# Reading a nanobody's interface on an SCP-2 family protein

## The surface being covered

The binder sits on a patch of a bacterial protein from the SCP-2 sterol transfer family. The patch mixes exposed aromatic rings with acidic side chains, and has a small greasy pocket at one edge.

Target sequence: MSLKLFSEPWIKKLQQLWNEDPKMLKNLQKIDFYSYIGYGLKGEEHPRAFIYVDNGKVVEASEWDGEALNWDLRADRGSWENWLKEGFGLAHLGKAVTTGELVFVSGDYRQMVRNVRLSLPFLRHFELMAKIKTDYNV

Starting nanobody (VHH) sequence: EVQLVESGGGLVQAGGSLRLSCAASGSIFRLIAPRWYRQAPGKQRELVASISSRDKTNYVDSVKGRFTISRDNAENTLYLQMNSLKPEDTAVYYCWDLDPRNVLLKYWGQGTQVTVSS

Here is the predicted structure of the unmutated complex.
Amino acid sequence: MSLKLFSEPWIKKLQQLWNEDPKMLKNLQKIDFYSYIGYGLKGEEHPRAFIYVDNGKVVEASEWDGEALNWDLRADRGSWENWLKEGFGLAHLGKAVTTGELVFVSGDYRQMVRNVRLSLPFLRHFELMAKIKTDYNV
Amino acid sequence: EVQLVESGGGLVQAGGSLRLSCAASGSIFRLIAPRWYRQAPGKQRELVASISSRDKTNYVDSVKGRFTISRDNAENTLYLQMNSLKPEDTAVYYCWDLDPRNVLLKYWGQGTQVTVSS
């Protein structure tokens, strides 16, 4: 059964896949990574879902309900679908953030793209999202 | 720029109470995932309590039932109510939180001394 993109079940599935991925956990723990990260669509006032990462592990994942966020990531529905179905590599990331296809409503994409210790885990969590059977009609 | 300022420390006899405050400042600042740490003389800094954006609390075992972490989002202030204090609670207490924009940055307060005499 497919899960609607950024729904509560969808973001909890991401939490599960993330926390089961030893490489993701190890790499983020090396940089002591803590963040609230929100996800949603361009043109909407609020993100739809968030995760809280505590020293590399997702300890909270839910629909957004007023949480303060370090990063608030938005793209069009079609962009999310294309990236998760077709793949999203380092060159795609660079282009997407500089052209505005991927928007940081909050947060600073330059910090992420300039530091492979952030950009590689960033790409990997898109790979984890791609493992979720997703309904993009949202 | 984000700043965290602790207050409320002092000298107290065992069995007493203190309430620590940590005021966060900055024009756009809000508490993200604030925590209290403490560092006793000659020991490593340790996590004491944390509170999530959804008010889920966690405590180190040695303070459970005695300490209560809370926050006031309207005033951007974090609190630690410390009851039934023991000499072992003597330490410098630090407030900590994430930078709102830069995920590699975390902020520490300057600390407030808590001394519990027997």

Residues are numbered sequentially along each chain. Everything here, structures and outcomes alike, is computed rather than measured.

On the target, Tyr34 and Tyr36 form the aromatic middle. Asp54, Glu60 and Glu67 supply negative charge, while Phe33, Trp71 and Leu118 make up the greasy edge. In the starting model, the binder's CDR1 places Ile32 on Tyr36 and Ala68, and pairs Arg35 with Asp54. Its CDR2 pairs Arg54 with Glu67. Its CDR3 rests Trp96 and Leu98 on Tyr34, buries Val103 in the greasy edge, and pairs Lys106 with Asp32.

Each question below compares a variant with the parent sequence, meaning the best design so far. Try to answer before reading on.

## CDR3 over Tyr34

Choose one label for Leu98 to Ile: beneficial, detrimental, or neutral.

Beneficial, by prediction, and the change is carried forward. Ile98 still rests on the target's Tyr34, as Leu98 did, probably because both side chains are greasy and alike in size. Elsewhere, the binder's Pro100 gains a backbone hydrogen bond to Asn70, Leu104 reaches Ile31, and Lys106 packs against Asp32. Arg35 gives up its packing on Tyr34.

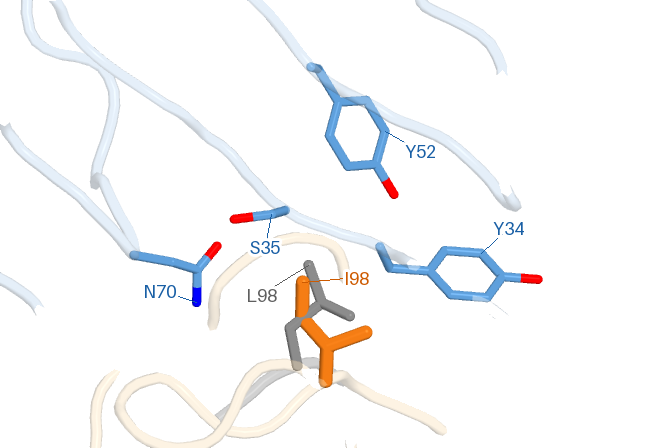
Close-up of Leu98 to Ile, with the old side chain in gray, the new one in orange, and target residues Tyr34, Ser35, Tyr52 and Asn70 in blue. Throughout, dashed lines are the polar contacts of just the one model drawn; only those that persist from model to model count as bonds in the text.

## CDR1 against Tyr36, with its neighbors

How would Ile32 to Arg together with Val103 to Pro change the interaction with the target?

The prediction is that they would weaken it greatly, so the parent sequence stays. Ile32 had been lying on Tyr36, and Val103 on Phe33, Trp71 and Leu118. The model cannot place either replacement reliably. Proline's rigid ring may disturb the loop at 103, but the pair was tested together and the blame cannot be divided.

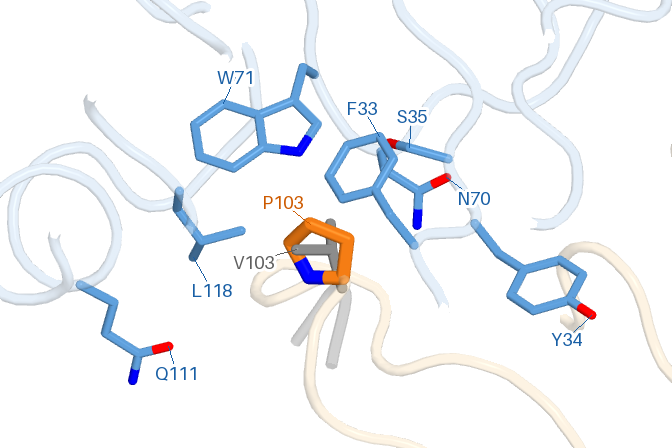
Close-up of Val103 to Pro, with target residues Phe33, Trp71 and Leu118 among those drawn.

Explain whether the variant with Ile32 to Thr and Arg35 to Met gains or loses affinity compared with the parent sequence.

It loses affinity, and by a wide margin, according to the model; the parent sequence is kept. Arg35 had formed a salt bridge with the target's Asp54, and Ile32 had covered Tyr36. Methionine carries no charge, so it cannot replace that salt bridge, which may account for part of the loss. Neither new side chain has a dependable position.

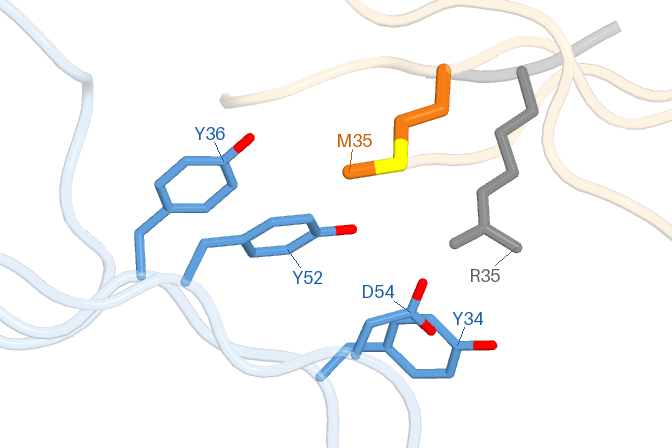
Close-up of Arg35 to Met, with target residues Tyr34, Tyr36, Tyr52 and Asp54.

Real talk: is swapping Ile32 to Asn and Ser53 to Phe bad news for binding?

Yes, predicted binding suffers badly, and the parent sequence is unchanged. Ser53 is a small CDR2 residue touching Tyr36 and Glu67 on the target, next to where Ile32 meets Tyr36. Phenylalanine is much bulkier and may crowd that spot. The contacts of both new residues are too uncertain to read, so the share owed to each remains open.

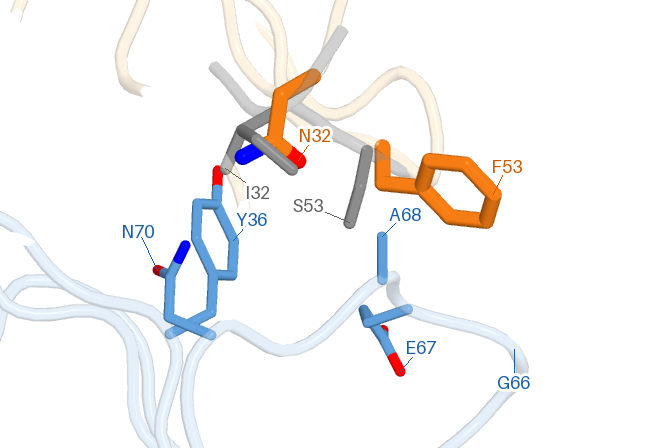
Close-up of Ser53 to Phe and Ile32 to Asn, with target residues Tyr36, Glu67 and Ala68 among those drawn.

Choose one label for the trio Ile32 to Arg, Lys56 to Ile and Arg101 to Asn: beneficial, detrimental, or neutral.

Detrimental, strongly so by prediction, and the parent sequence stands. Ile32 gives up a clear contact with Tyr36. Lys56 and Arg101 had only marginal contacts, with the target's Glu60 and Gln111. Two of the changes remove positive charge from a binder facing an acidic surface, which may hurt, but the model offers no firm new contacts to confirm it.

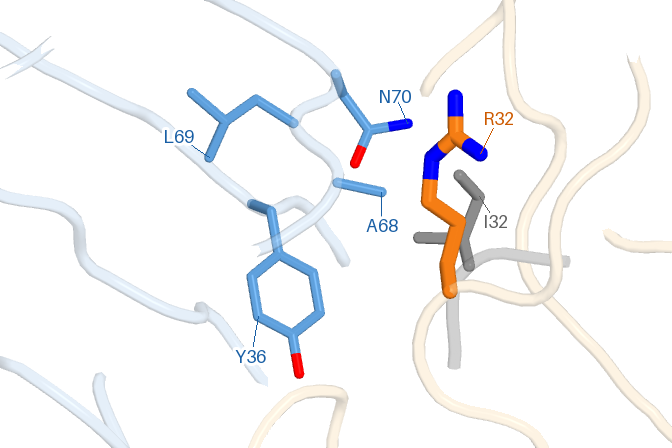
Close-up of Ile32 to Arg, with target residues Tyr36, Ala68, Leu69 and Asn70.

How would Ile32 to Asn plus Val103 to Met change the interaction with the target?

It would weaken it severely, the model suggests, so neither change is kept. Val103 had filled the space beside Phe33, Trp71 and Leu118, while Ile32 had covered Tyr36. Methionine is greasy too, but longer than valine, and may not fit the same space. With both positions altered and neither confidently placed, that remains a guess.

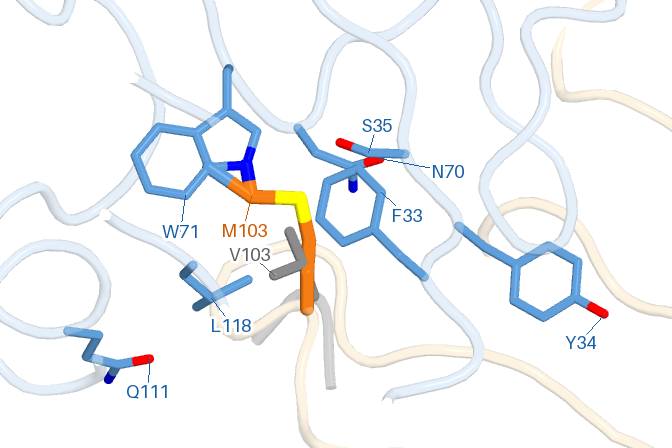
Close-up of Val103 to Met, with target residues Phe33, Trp71 and Leu118 among those drawn.

## CDR2 and CDR3 changed together

Explain whether the variant with Ser53 to Leu, Ile98 to Trp and Lys106 to Tyr gains or loses affinity compared with the parent sequence.

It loses a great deal of affinity in the prediction, and the parent sequence holds. Ser53 had touched Tyr36 and Glu67, Ile98 had rested on Tyr34, and Lys106 had hydrogen-bonded to the backbone of Asp32. Tyrosine lacks lysine's positive charge, a plausible handicap beside an aspartate. Three simultaneous changes, none with a trustworthy new contact, leave the cause unresolved.

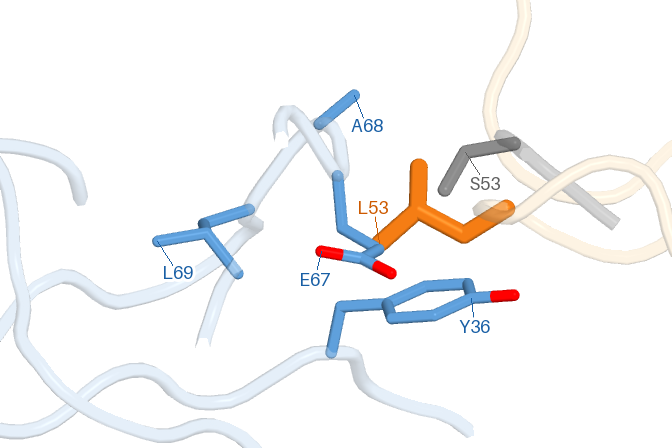
Close-up of Ser53 to Leu, the variant laid onto the earlier design's pose, with target residues Tyr36, Glu67, Ala68 and Leu69.

Real talk: are Ile32 to Val and Leu104 to Ile bad news for binding?

Yes, predicted binding drops sharply, and the parent sequence remains. Both are exchanges of one greasy side chain for another. Ile32 had covered Tyr36, and Leu104 had packed between Ile31 and Leu118. The model gives no settled position for either replacement, so the contacts do not show why such mild changes cost so much.

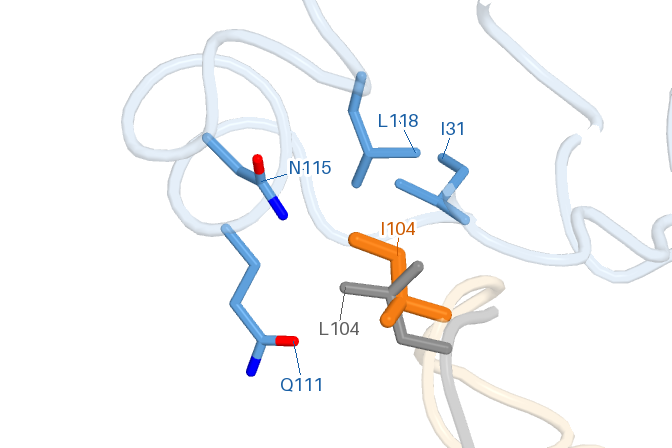
Close-up of Leu104 to Ile, with target residues Ile31, Gln111, Asn115 and Leu118.

Choose one label for Arg54 to Gln with Ile98 to Trp: beneficial, detrimental, or neutral.

Detrimental, and heavily so in the prediction; the parent sequence is retained. Arg54 had lain against the target's Glu67, and Ile98 against Tyr34. Glutamine is uncharged, so it loses arginine's attraction to the glutamate, a likely contributor. Tryptophan at 98 may matter as well, and this pairing cannot separate the two.

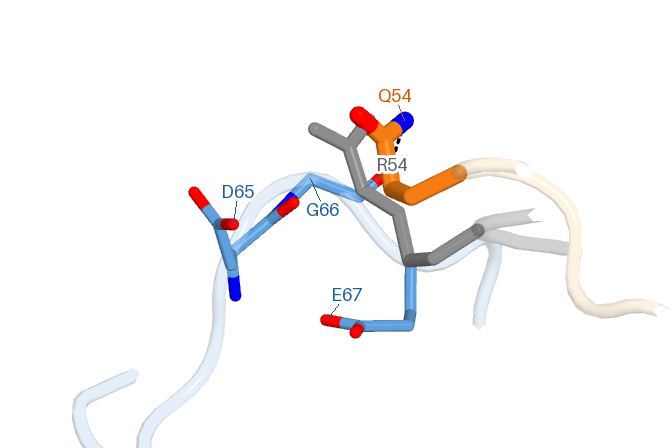
Close-up of Arg54 to Gln, with target residues Asp65, Gly66 and Glu67.

## CDR1 and CDR2 across Tyr36 and Glu60

How would Ile32 to Arg, Ser52 to Thr and Asp55 to Gly, made together, change the interaction with the target?

They would strengthen it greatly, by prediction, and all three are carried forward. Arg32 keeps the contact with Tyr36, adds Ala68, and hydrogen-bonds to the backbone of Leu69. Thr52 packs on Tyr52 and hydrogen-bonds to Glu60, which Ser52 had only grazed. Asp55 had no steady contact; replacing it with glycine removes a negative charge near Glu60, which probably helps. Arg30 and Arg54 also gain hydrogen bonds, to Gly66 and Glu60, while Pro100 loses its bond to Asn70. The credit belongs to the set, not to any one change.

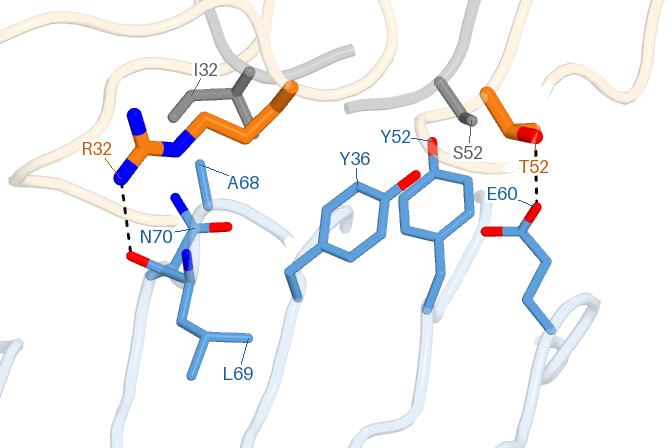
Close-up of Ile32 to Arg and Ser52 to Thr, with target residues Tyr36, Glu60, Ala68 and Leu69 among those drawn.

## The CDR3 tip near Asn70 and Gln111

Explain whether the variant with Asp99 to Ala and Asn102 to Asp gains or loses affinity compared with the parent sequence.

It gains affinity in the model, and both changes are carried forward. Residue 99 bonds to the target's Asn70 through its backbone, so the contact survives the loss of the aspartate side chain. Asp102 keeps the hydrogen bond to Gln111 that Asn102 had made. Pro100 regains its backbone bond to Asn70, and Val103 adds one to Gln111. Which change brings the benefit is not clear.

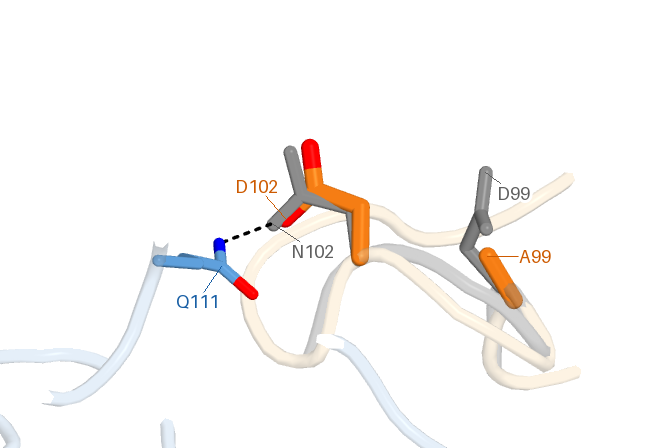
Close-up of Asp99 to Ala and Asn102 to Asp, with target residue Gln111.

Real talk: is Arg101 to Phe bad news for binding?

No, it is neutral news: predicted binding stays about the same, and the parent sequence keeps Arg101. The arginine packs on the target's Asp108, whereas phenylalanine only grazes Asp108 and Gln111. The interface seems not to depend much on this contact.

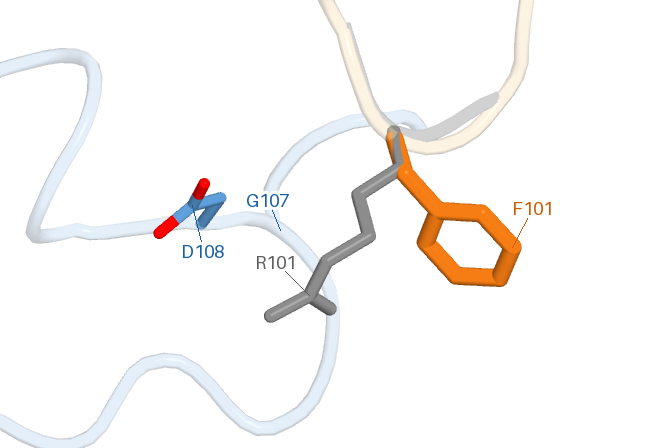
Close-up of Arg101 to Phe, with target residues Gly107 and Asp108.

## CDR2 beside Glu60

Choose one label for Gly55 to Gln: beneficial, detrimental, or neutral.

Neutral, the model predicts, so Gly55 stays in the parent sequence. Both residues make only a glancing contact with the target's Glu60. Glutamine is larger but uncharged, and its extra length apparently finds nothing new to hold.

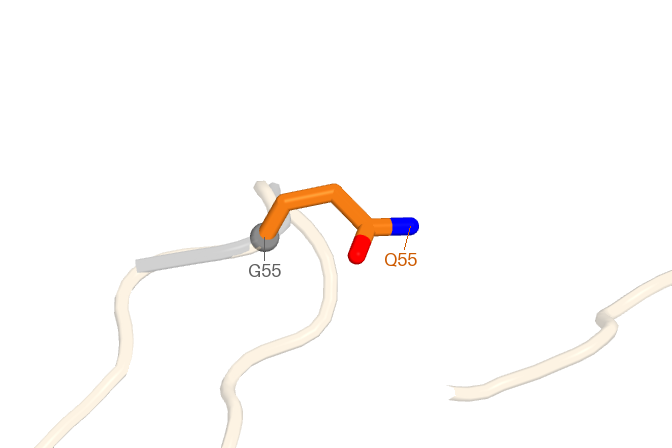
Close-up of Gly55 to Gln, where no target residue is close enough to be drawn.

## The greasy edge and Asp32

How would Leu104 to Ile, made alone, change the interaction with the target?

It would weaken it markedly, by prediction, and Leu104 is kept. The leucine packs on Ile31 and Leu118; the isoleucine merely brushes Ile31 and Asn115. Val103 also loses its backbone bond to Gln111. Since the two side chains are equally greasy and equal in size, shape is the likelier problem.

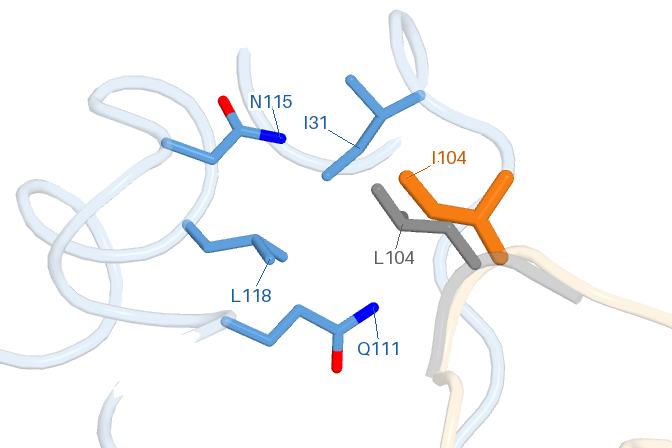
Close-up of Leu104 to Ile, with target residues Ile31, Gln111, Asn115 and Leu118.

Explain whether the Leu104 to Tyr variant gains or loses affinity compared with the parent sequence.

It loses affinity, again by a large predicted margin, and Leu104 remains. Tyrosine still packs on Ile31 and even gains a hydrogen bond to Asn115, but the contact with Leu118 is gone. The new polar contact apparently does not repay that lost greasy one.

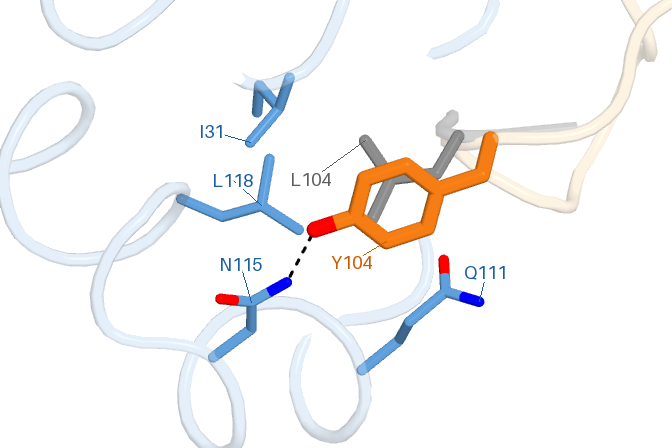
Close-up of Leu104 to Tyr, with target residues Ile31, Gln111, Asn115 and Leu118.

Real talk: is Lys106 to Gly bad news for binding?

Yes, predicted binding falls steeply, and Lys106 stays. Its side chain hydrogen-bonds to the backbone of Asp32 and packs on Tyr34. Glycine has no side chain to do either job, which likely explains the loss.

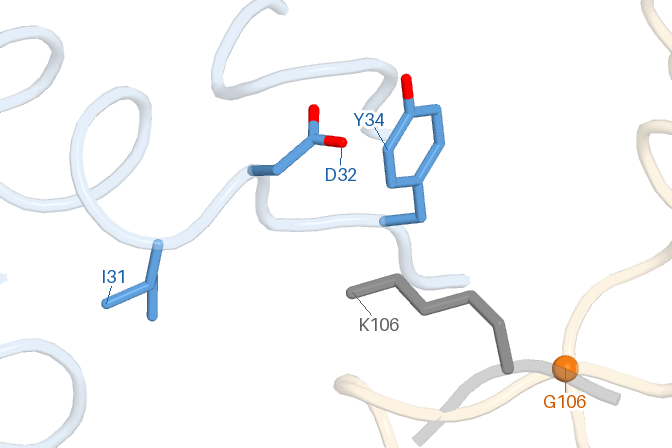
Close-up of Lys106 to Gly, with target residues Ile31, Asp32 and Tyr34.

## What this target wants from a binder

The best design overall is the parent sequence that emerged from the Asp99 to Ala and Asn102 to Asp variant. It is predicted to be far better than the start.

Final sequence: EVQLVESGGGLVQAGGSLRLSCAASGSIFRLRAPRWYRQAPGKQRELVASITSRGKTNYVDSVKGRFTISRDNAENTLYLQMNSLKPEDTAVYYCWDIAPRDVLLKYWGQGTQVTVSS

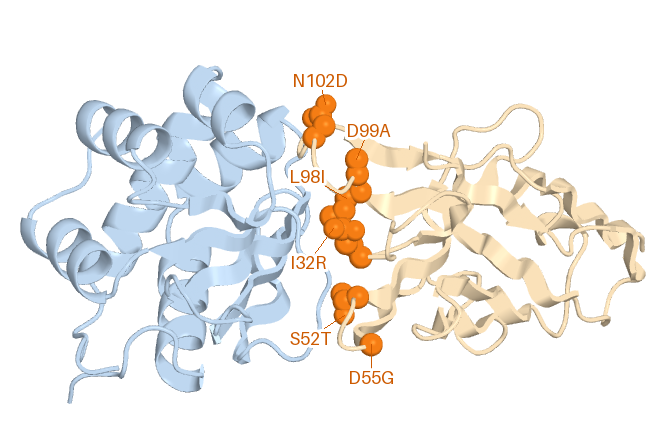
The whole final complex, with the target in pale blue, the binder in pale orange, and the side chains that differ from the start as orange spheres.

The predictions most clearly favor leucine at 104, packed on Ile31 and Leu118, and lysine at 106, reaching Asp32 and Tyr34. Single changes at both positions were costly. At 98, isoleucine on Tyr34 is preferred to leucine; tryptophan appeared only in poor combinations.

Around the acidic residues, the favored design keeps Arg35 by Asp54 and Arg54 by Glu60 and Glu67, with Thr52 bonding to Glu60. Arg32 suits Tyr36 and the backbone of Leu69 in that setting, though it also featured in two poor combinations, so its value may depend on its partners. Small Ser53 and compact, greasy Val103 look worth keeping, but their replacements were never tested alone.

Positions 55 and 101 tolerate the single changes tried. At 99 the backbone makes the contact, so alanine suffices, and at 102 aspartate still bonds to Gln111. What to avoid, on these predictions, is reshaping the greasy contact at 104 or removing the lysine at 106. Giving up positive charge beside the target's acids also looks risky, though less certainly so.